# Designing a minibinder for an SCP2 domain-containing protein

The target is an SCP2 domain-containing protein from a Candidatus Lokiarchaeota archaeon.

Target sequence: MMIDSNRISVILQSLESTDEQFKASINKIMKIGLEIANNSEDFIDEMACYDDFICHVYVKDLDFNLWIHHEHKRLSFNTNYYEEHSNDIRIVHFILKKDILKKIIHRKMSASEAYMKGFIDIEGNIADAMMIKNMLQYFFKLLARVVLN

Starting binder sequence: MSAKERKERMLAELVAFYERYKRGEAGLDELFEFLERFLARRPELLEMLAEVKAEVAGMDEAGQKKMIDRAAFYIHGKLNQ

The two are predicted to dock like this:
Amino acid sequence: MMIDSNRISVILQSLESTDEQFKASINKIMKIGLEIANNSEDFIDEMACYDDFICHVYVKDLDFNLWIHHEHKRLSFNTNYYEEHSNDIRIVHFILKKDILKKIIHRKMSASEAYMKGFIDIEGNIADAMMIKNMLQYFFKLLARVVLN
Amino acid sequence: MSAKERKERMLAELVAFYERYKRGEAGLDELFEFLERFLARRPELLEMLAEVKAEVAGMDEAGQKKMIDRAAFYIHGKLNQ
Repeated sequence: MMIDSNRISVILQSLESTDEQFKASINKIMKIGLEIANNSEDFIDEMACYDDFICHVYVKDLDFNLWIHHEHKRLSFNTNYYEEHSNDIRIVHFILKKDILKKIIHRKMSASEAYMKGFIDIEGNIADAMMIKNMLQYFFKLLARVVLN
Repeated sequence: MSAKERKERMLAELVAFYERYKRGEAGLDELFEFLERFLARRPELLEMLAEVKAEVAGMDEAGQKKMIDRAAFYIHGKLNQ
């Protein structure tokens, strides 16, 4: 089933709403985005370059959690408050405010710029964070192509 | 070798050297020498690197490591564009 680019555009516009609508919009973006990504051969080939990992995005002013899992070239996510993890898993925590996350999603600021300016705190191995950032950049580039086409 | 493969190898080389620095297997001077050669064709990044180099000269080791983390993360992102 083809993902309608108008659905993605409408969801992106709704990020400006209430905090609860923002959380709901993130959920929708992830559901749609992962469906697109997990069915894209280019993205799957890109993910073959990465080991398994967990990317945790914590929106601290909302107390909102996004857990993105990469397992065997597949991405999944959840927004549970907490996850238990084995000691062996690669995990990186990206901690930021709602406004910064909105700017990154809308591509008005890069994650690299945000981290350089101190708008993101990173907990975990920084080399792992670099690789996860690349995956996220590629993911959003993929979504942007769908919206513009 | 494709342009994508060259970029992936370039990014892996950057990460490998950065990790050597973080493990204490390379010094700060060695890291800057590497980055200056590595970024030879990217004058905008060399300018930023020179600013970082000047800033870390006045920092203690903890501050130097924090600034290097930010610079490496930034350079990696720029090279992946």

Every structure and binding outcome here is a computed prediction, not a measurement.

## 1. Y18F, E30D and G77D

Together, Y18F, E30D and G77D are predicted to favor complex formation strongly. The variant becomes the parent sequence, the best design so far and the base for further edits.

In binder helix 4, Gly77 only grazes the target. Asp77 reaches further, hydrogen bonding to target Ser112 and Gln137 and forming a salt bridge with Lys133. In helix 1, Phe18 keeps the tyrosine's contact with target Ile126 but loses Met130, while position 30 in helix 2 has no lasting contact either way. Binder Arg70 also gains a hydrogen bond to the target's Tyr115 backbone. A carboxylate among three hydrogen bond donors is a plausible source of the gain, though no edit is isolated.

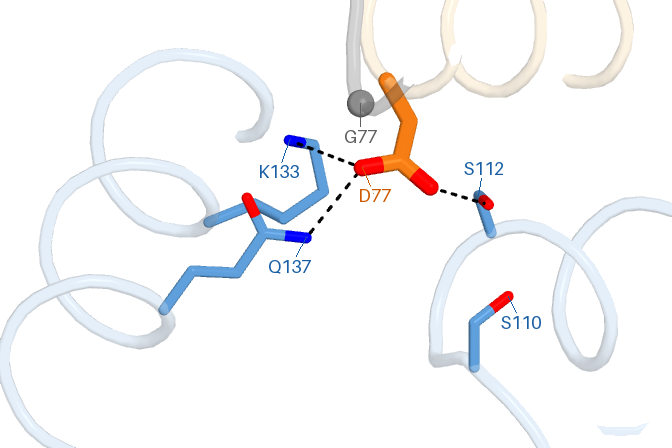
G77D beside target Ser110, Ser112, Lys133 and Gln137, with the old side chain gray, the new one orange and target residues blue. The close-ups each come from a single predicted structure, whose polar contacts are dashed; the text goes by what most predictions agree on, which may be fewer bonds.

## 2. K4D and V15I

With K4D and V15I, the binder ends up binding much worse in the prediction, so the parent sequence stays.

Both positions lie in helix 1. Lys4 forms a salt bridge with target Glu46, which an aspartate would be expected to repel. Val15 lightly brushes target Ala127 and Met130, and isoleucine adds bulk there. The variant has no reliable placement on the target, so both explanations remain inferences.

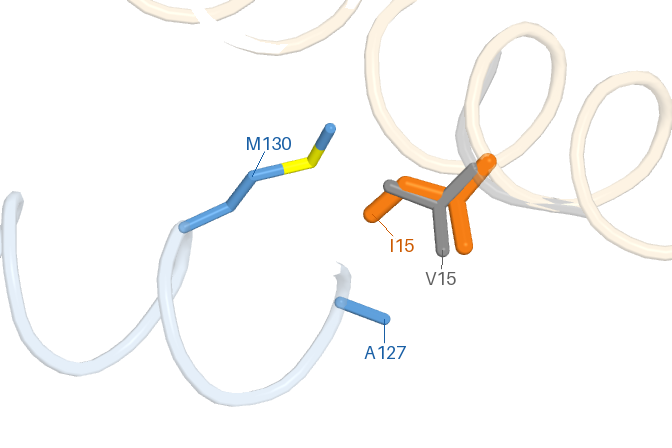
V15I near target Ala127 and Met130.

## 3. F18Y, R41D and D77G

Introducing F18Y, R41D and D77G is expected to lower binding sharply, and the edits are dropped.

Two of them restore starting residues, while the third reverses a loop charge that has no persistent target contact. No dependable complex emerges. Glycine cannot supply Asp77's bonds to target Ser112, Lys133 and Gln137, which may explain the loss, but the other edits could contribute.

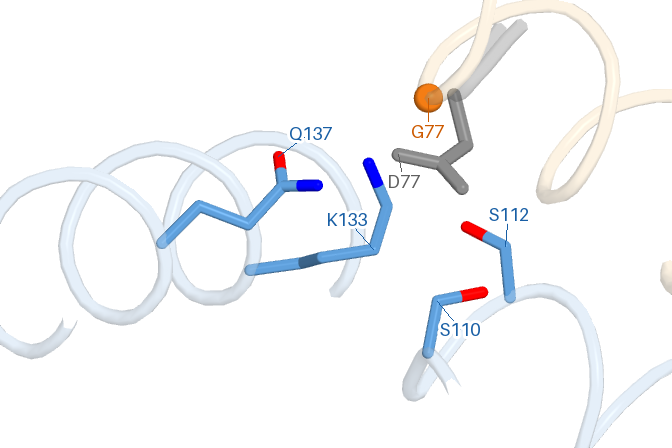
D77G with target Ser110, Ser112, Lys133 and Gln137.

## 4. F73V and Y74F

The pair F73V and Y74F is modelled as highly unfavorable for binding and is not kept.

In the parent sequence, Phe73 of helix 4 nestles among target Ser112, Tyr115, Ile122, Ile126, Ala129, Met130 and Lys133. Its neighbor Tyr74 rests on target Ser112, Glu113 and Met116. Valine is probably too small for the largely hydrophobic pocket around Phe73, although losing the Tyr74 hydroxyl may also matter. The variant's position on the target is uncertain.

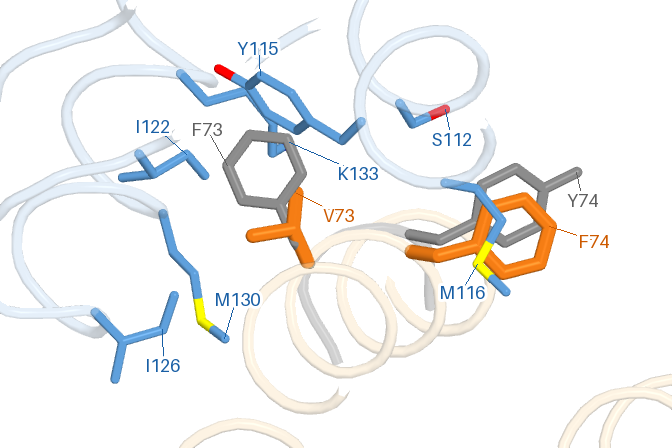
F73V and Y74F among target Ser112, Tyr115, Met116, Ile122, Ile126, Met130 and Lys133.

## 5. M48Y, D69V and N80A

The M48Y, D69V and N80A variant, set against the parent sequence, is a far weaker predicted binder and is discarded.

Tyr48 in helix 3 leans on target Met116 more fully than methionine does. In helix 4, however, Val69 nearly loses the aspartate's contact with target Ile126, and Ala80 gives up a hydrogen bond to Asn134. Binder Arg70 also lets go of target Tyr115, while helix 1 gains contacts around Ala127 and Gly124. This suggests a shifted binder whose new contacts do not compensate for those lost.

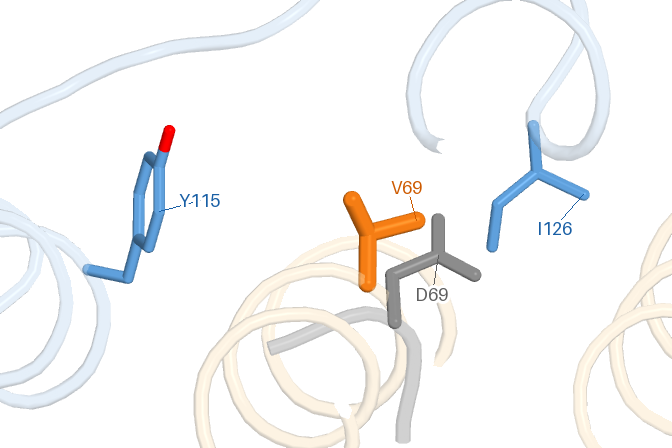
D69V next to target Tyr115 and Ile126.

## 6. D69N, F73L and N80Q

Combined, D69N, F73L and N80Q are computed to disfavor complex formation heavily, leaving the parent sequence in place.

Asn69 still meets target Ile126, and Gln80 hydrogen bonds to both Lys133 and Asn134. Leu73 retains most of the ring's partners but loses Ser112. Nearby, binder Arg70 loses its bond to the Tyr115 backbone and its contact with Met116. Leucine may seat helix 4 less well than a flat aromatic ring, but these edits cannot be separated.

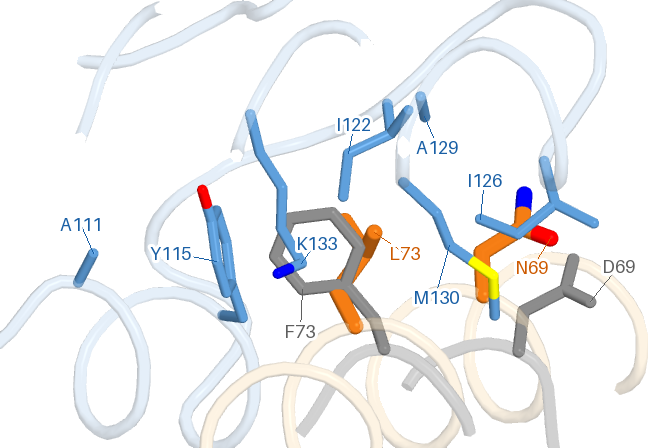
F73L and D69N against target Tyr115, Ile122, Ile126, Ala129, Met130 and Lys133.

## 7. R70N

As for R70N, the binder is predicted to end up binding much worse, so arginine stays.

From helix 4, Arg70 lies along target Tyr115 and Met116 and hydrogen bonds to the Tyr115 backbone. Arginine suits this dual role, with a long aliphatic stem and a donor-rich tip. Asparagine is probably too short to do both, and the variant finds no convincing binding position.

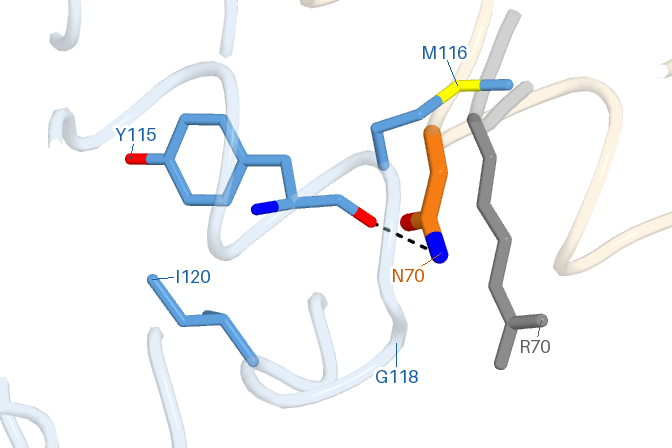
R70N near target Tyr115, Met116, Gly118 and Ile120.

## 8. F17Y and K66E

Introducing F17Y and K66E is expected to raise binding, and the variant becomes the parent sequence.

Neither position 17 in helix 1 nor position 66 in helix 4 holds a lasting target contact, before or after. The contacts do not explain this gain. An effect on the binder's fold or overall charge is possible.

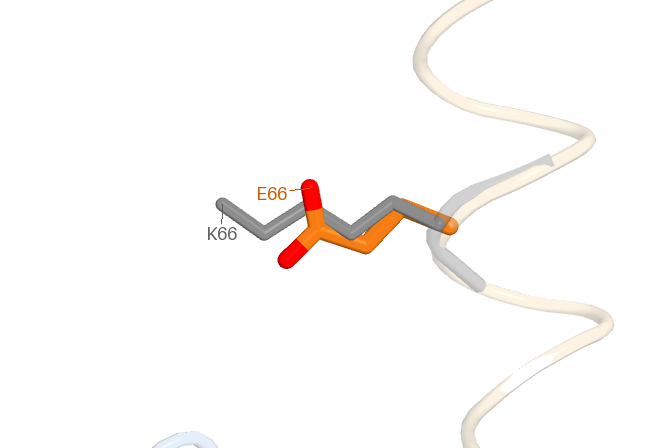
K66E, with no target residue close enough to be drawn.

## 9. N80G

N80G is favorable for predicted binding and is carried forward.

Asn80, near the end of helix 4, hydrogen bonds to target Asn134, whereas Gly80 makes no sustained contact. That bond is evidently dispensable, so its loss is a doubtful explanation for variant 5. Glycine may let the helix end more comfortably, though the contacts cannot show this.

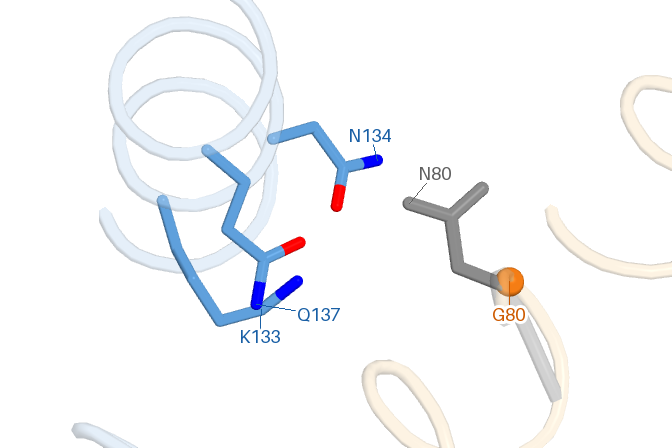
N80G beside target Lys133, Asn134 and Gln137.

## 10. R70E

The R70E variant is computed to be a far weaker binder than the parent sequence, which is retained.

No trustworthy complex is obtained. Glutamate is shorter than arginine, and its carboxylate cannot donate a hydrogen bond to the target's Tyr115 backbone. Its negative charge may also sit poorly near target Asp121.

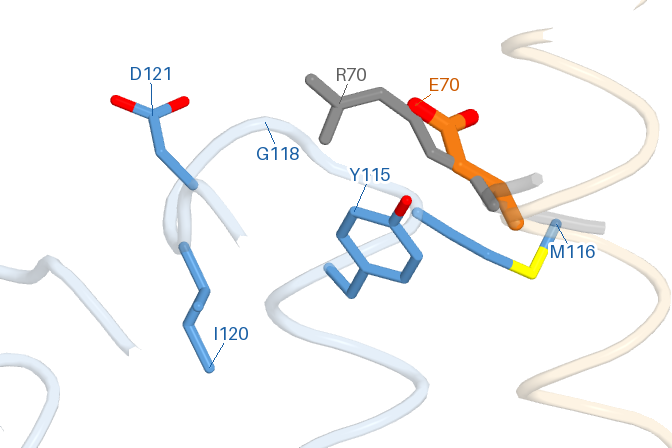
R70E near target Tyr115, Met116, Ile120 and Asp121.

## 11. L31I

L31I is predicted to favor complex formation, and it joins the parent sequence.

Position 31 in helix 2 has no regular target contact with either side chain. Elsewhere, binder Glu19 regains a contact with target Ala127 that the starting design has. Isoleucine's different branching may adjust how the binder's helices fit together, an indirect effect at most.

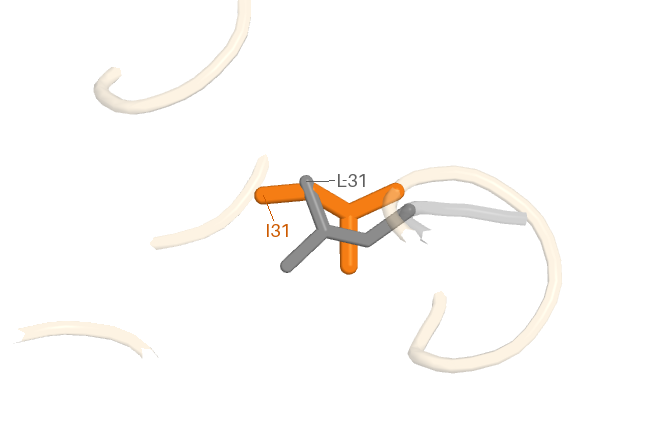
L31I, with no target residue near enough to appear.

## 12. F73L

With F73L alone, the binder ends up with much poorer modelled binding, so phenylalanine remains.

This isolates one edit from variant 6, although on a newer parent sequence, and here no reliable placement results. Leucine is hydrophobic too, so the pocket formed by target Tyr115, Ile122, Ala129 and Met130 appears to need the ring's size and shape as well.

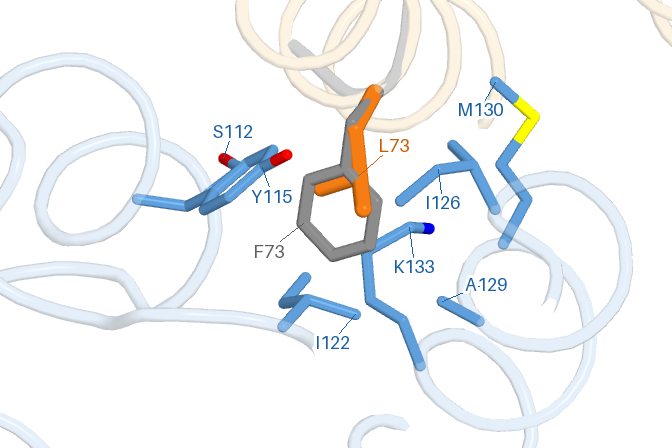
F73L among target Ser112, Tyr115, Ile122, Ile126, Ala129, Met130 and Lys133.

## 13. A71S and F73T

Introducing A71S and F73T is predicted to lower binding greatly, and neither is kept.

Ala71 in helix 4 only skims target Met116, whereas Phe73 fills the pocket. The variant's binding position is unresolved. Small, polar threonine is the likelier cause, in line with the valine and leucine variants, though serine is not tested alone.

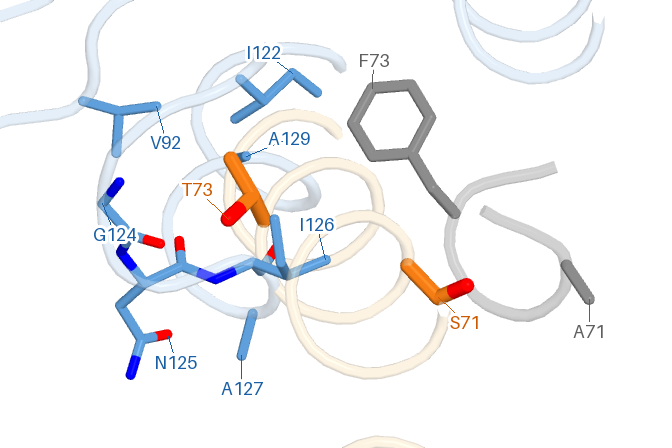
F73T and A71S, with the variant overlaid on the earlier design's pose, shown with target Ile122, Ile126, Ala127 and Ala129.

## 14. L11A, E19L and R70Q

The combination of L11A, E19L and R70Q is strongly unfavorable for computed binding and is set aside.

In helix 1, Ala11 loses leucine's glancing contact with target Asn134, and Leu19 touches Ala127 as glutamate does. Gln70 preserves arginine's contacts with Tyr115 and Met116, including the backbone hydrogen bond. These small changes do not explain so large a drop. The missing positive charge or weaker packing within the binder might contribute.

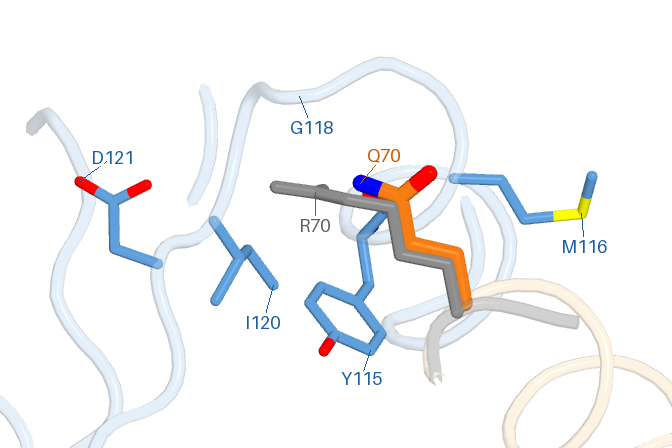
R70Q alongside target Tyr115, Met116, Gly118, Ile120 and Asp121.

## 15. M48E, R70N and A72G

The M48E, R70N and A72G variant, compared with the parent sequence, is a much weaker predicted binder and goes no further.

It yields no credible complex. R70N alone causes a large loss in variant 7 and may suffice here. In addition, Glu48 puts a charge where binder Met48 rests on target Met116, and glycine may loosen helix 4 where Ala72 grazes target Met130.

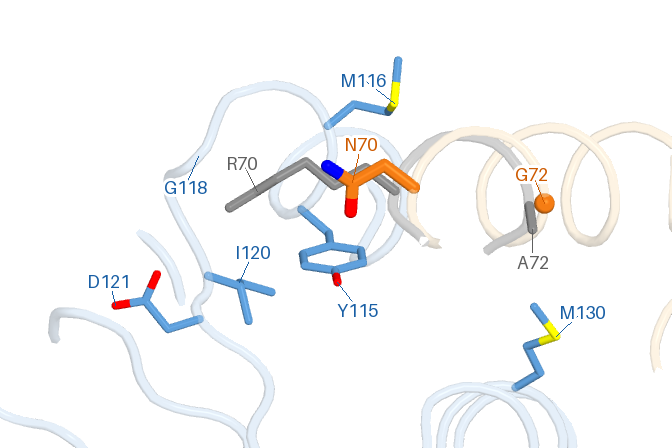
R70N and A72G, with the variant overlaid on the earlier design's pose, near target Tyr115, Met116, Asp121 and Met130.

## 16. E19V and D69Q

E19V and D69Q together are expected to disfavor complex formation strongly, so the parent sequence stands.

Gln69 keeps the contact with target Ile126, but Val19 loses Ala127, and binder Phe18 comes away from Ile126 and Met130. Binder Leu11 now meets Ala127, while Lys7 hydrogen bonds to target Asn134 but approaches the like charge of Lys133. Helix 1 seems to shift into a poorer arrangement, and either edit could be responsible.

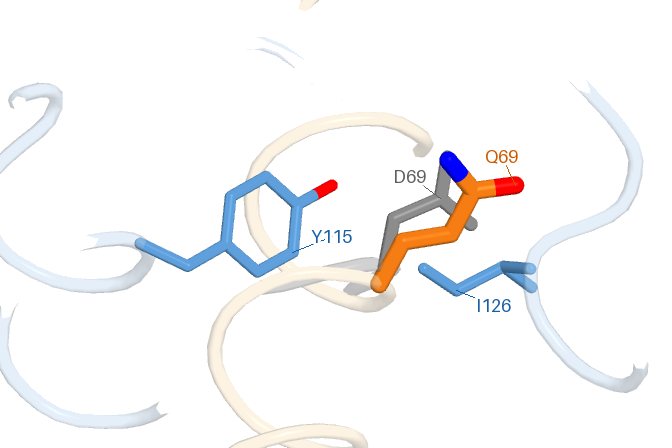
D69Q beside target Tyr115 and Ile126.

## 17. R70M

As for R70M, the binder is predicted to end up binding worse, and arginine is retained.

Met70 still lies against target Tyr115 and Met116 but cannot donate the backbone hydrogen bond. The loss is milder than with asparagine or glutamate, suggesting that a long nonpolar chain does part of arginine's job, while the charged, hydrogen bonding tip does the rest.

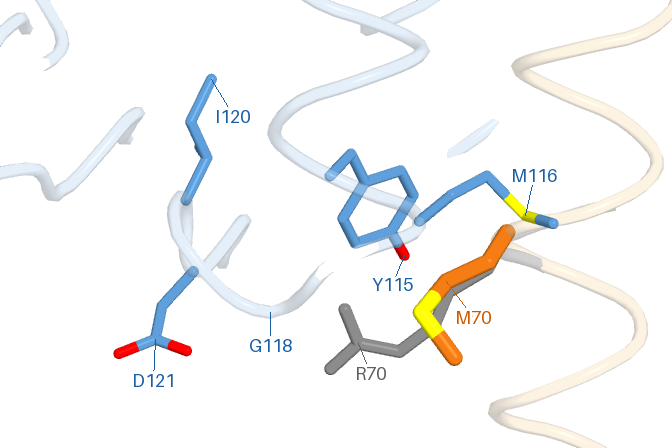
R70M against target Tyr115, Met116, Gly118, Ile120 and Asp121.

## The resulting design and what the predictions favor

The best design is variant 11, which carries F17Y, Y18F, E30D, L31I, K66E, G77D and N80G. It is predicted to bind far better than the starting design, with a confidently modelled interface.

Final binder sequence: MSAKERKERMLAELVAYFERYKRGEAGLDDIFEFLERFLARRPELLEMLAEVKAEVAGMDEAGQKEMIDRAAFYIHDKLGQ

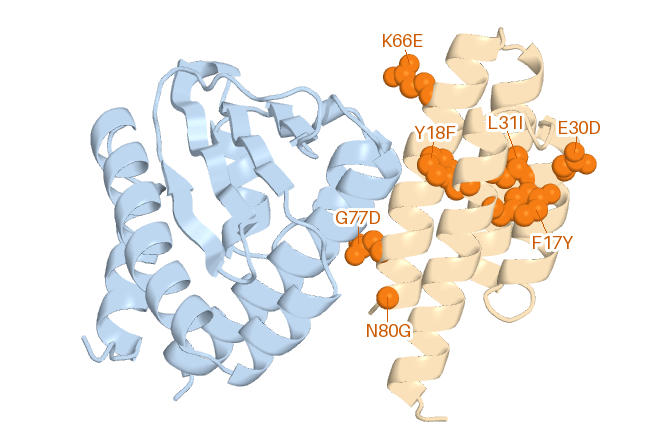
The whole final complex, with the target pale blue, the binder pale orange and side chains that differ from the start as orange spheres.

The predictions favor an interface built on binder helix 4. Position 73 prefers phenylalanine in the pocket of target Tyr115, Ile122, Ala129 and Met130. Position 70 prefers arginine, lying along Met116 and bonding to the Tyr115 backbone. Aspartate at 77 complements target Ser112, Lys133 and Gln137, although its benefit is never isolated.

Around these, binder Tyr74 and Met48 cover target Met116, Phe18 and Asp69 meet Ile126, and Phe18 and His76 touch Met130. Binder Glu19 rests on target Ala127, and Lys4 pairs with Glu46. Their individual importance is less certain. Position 80 does better as glycine than as asparagine, and edits away from the interface can help too.

The predictions argue against smaller, nonaromatic side chains at 73 and against short, acidic or purely nonpolar ones at 70. More tentatively, they discourage removing the carboxylate at 77 or placing an acid opposite target Glu46.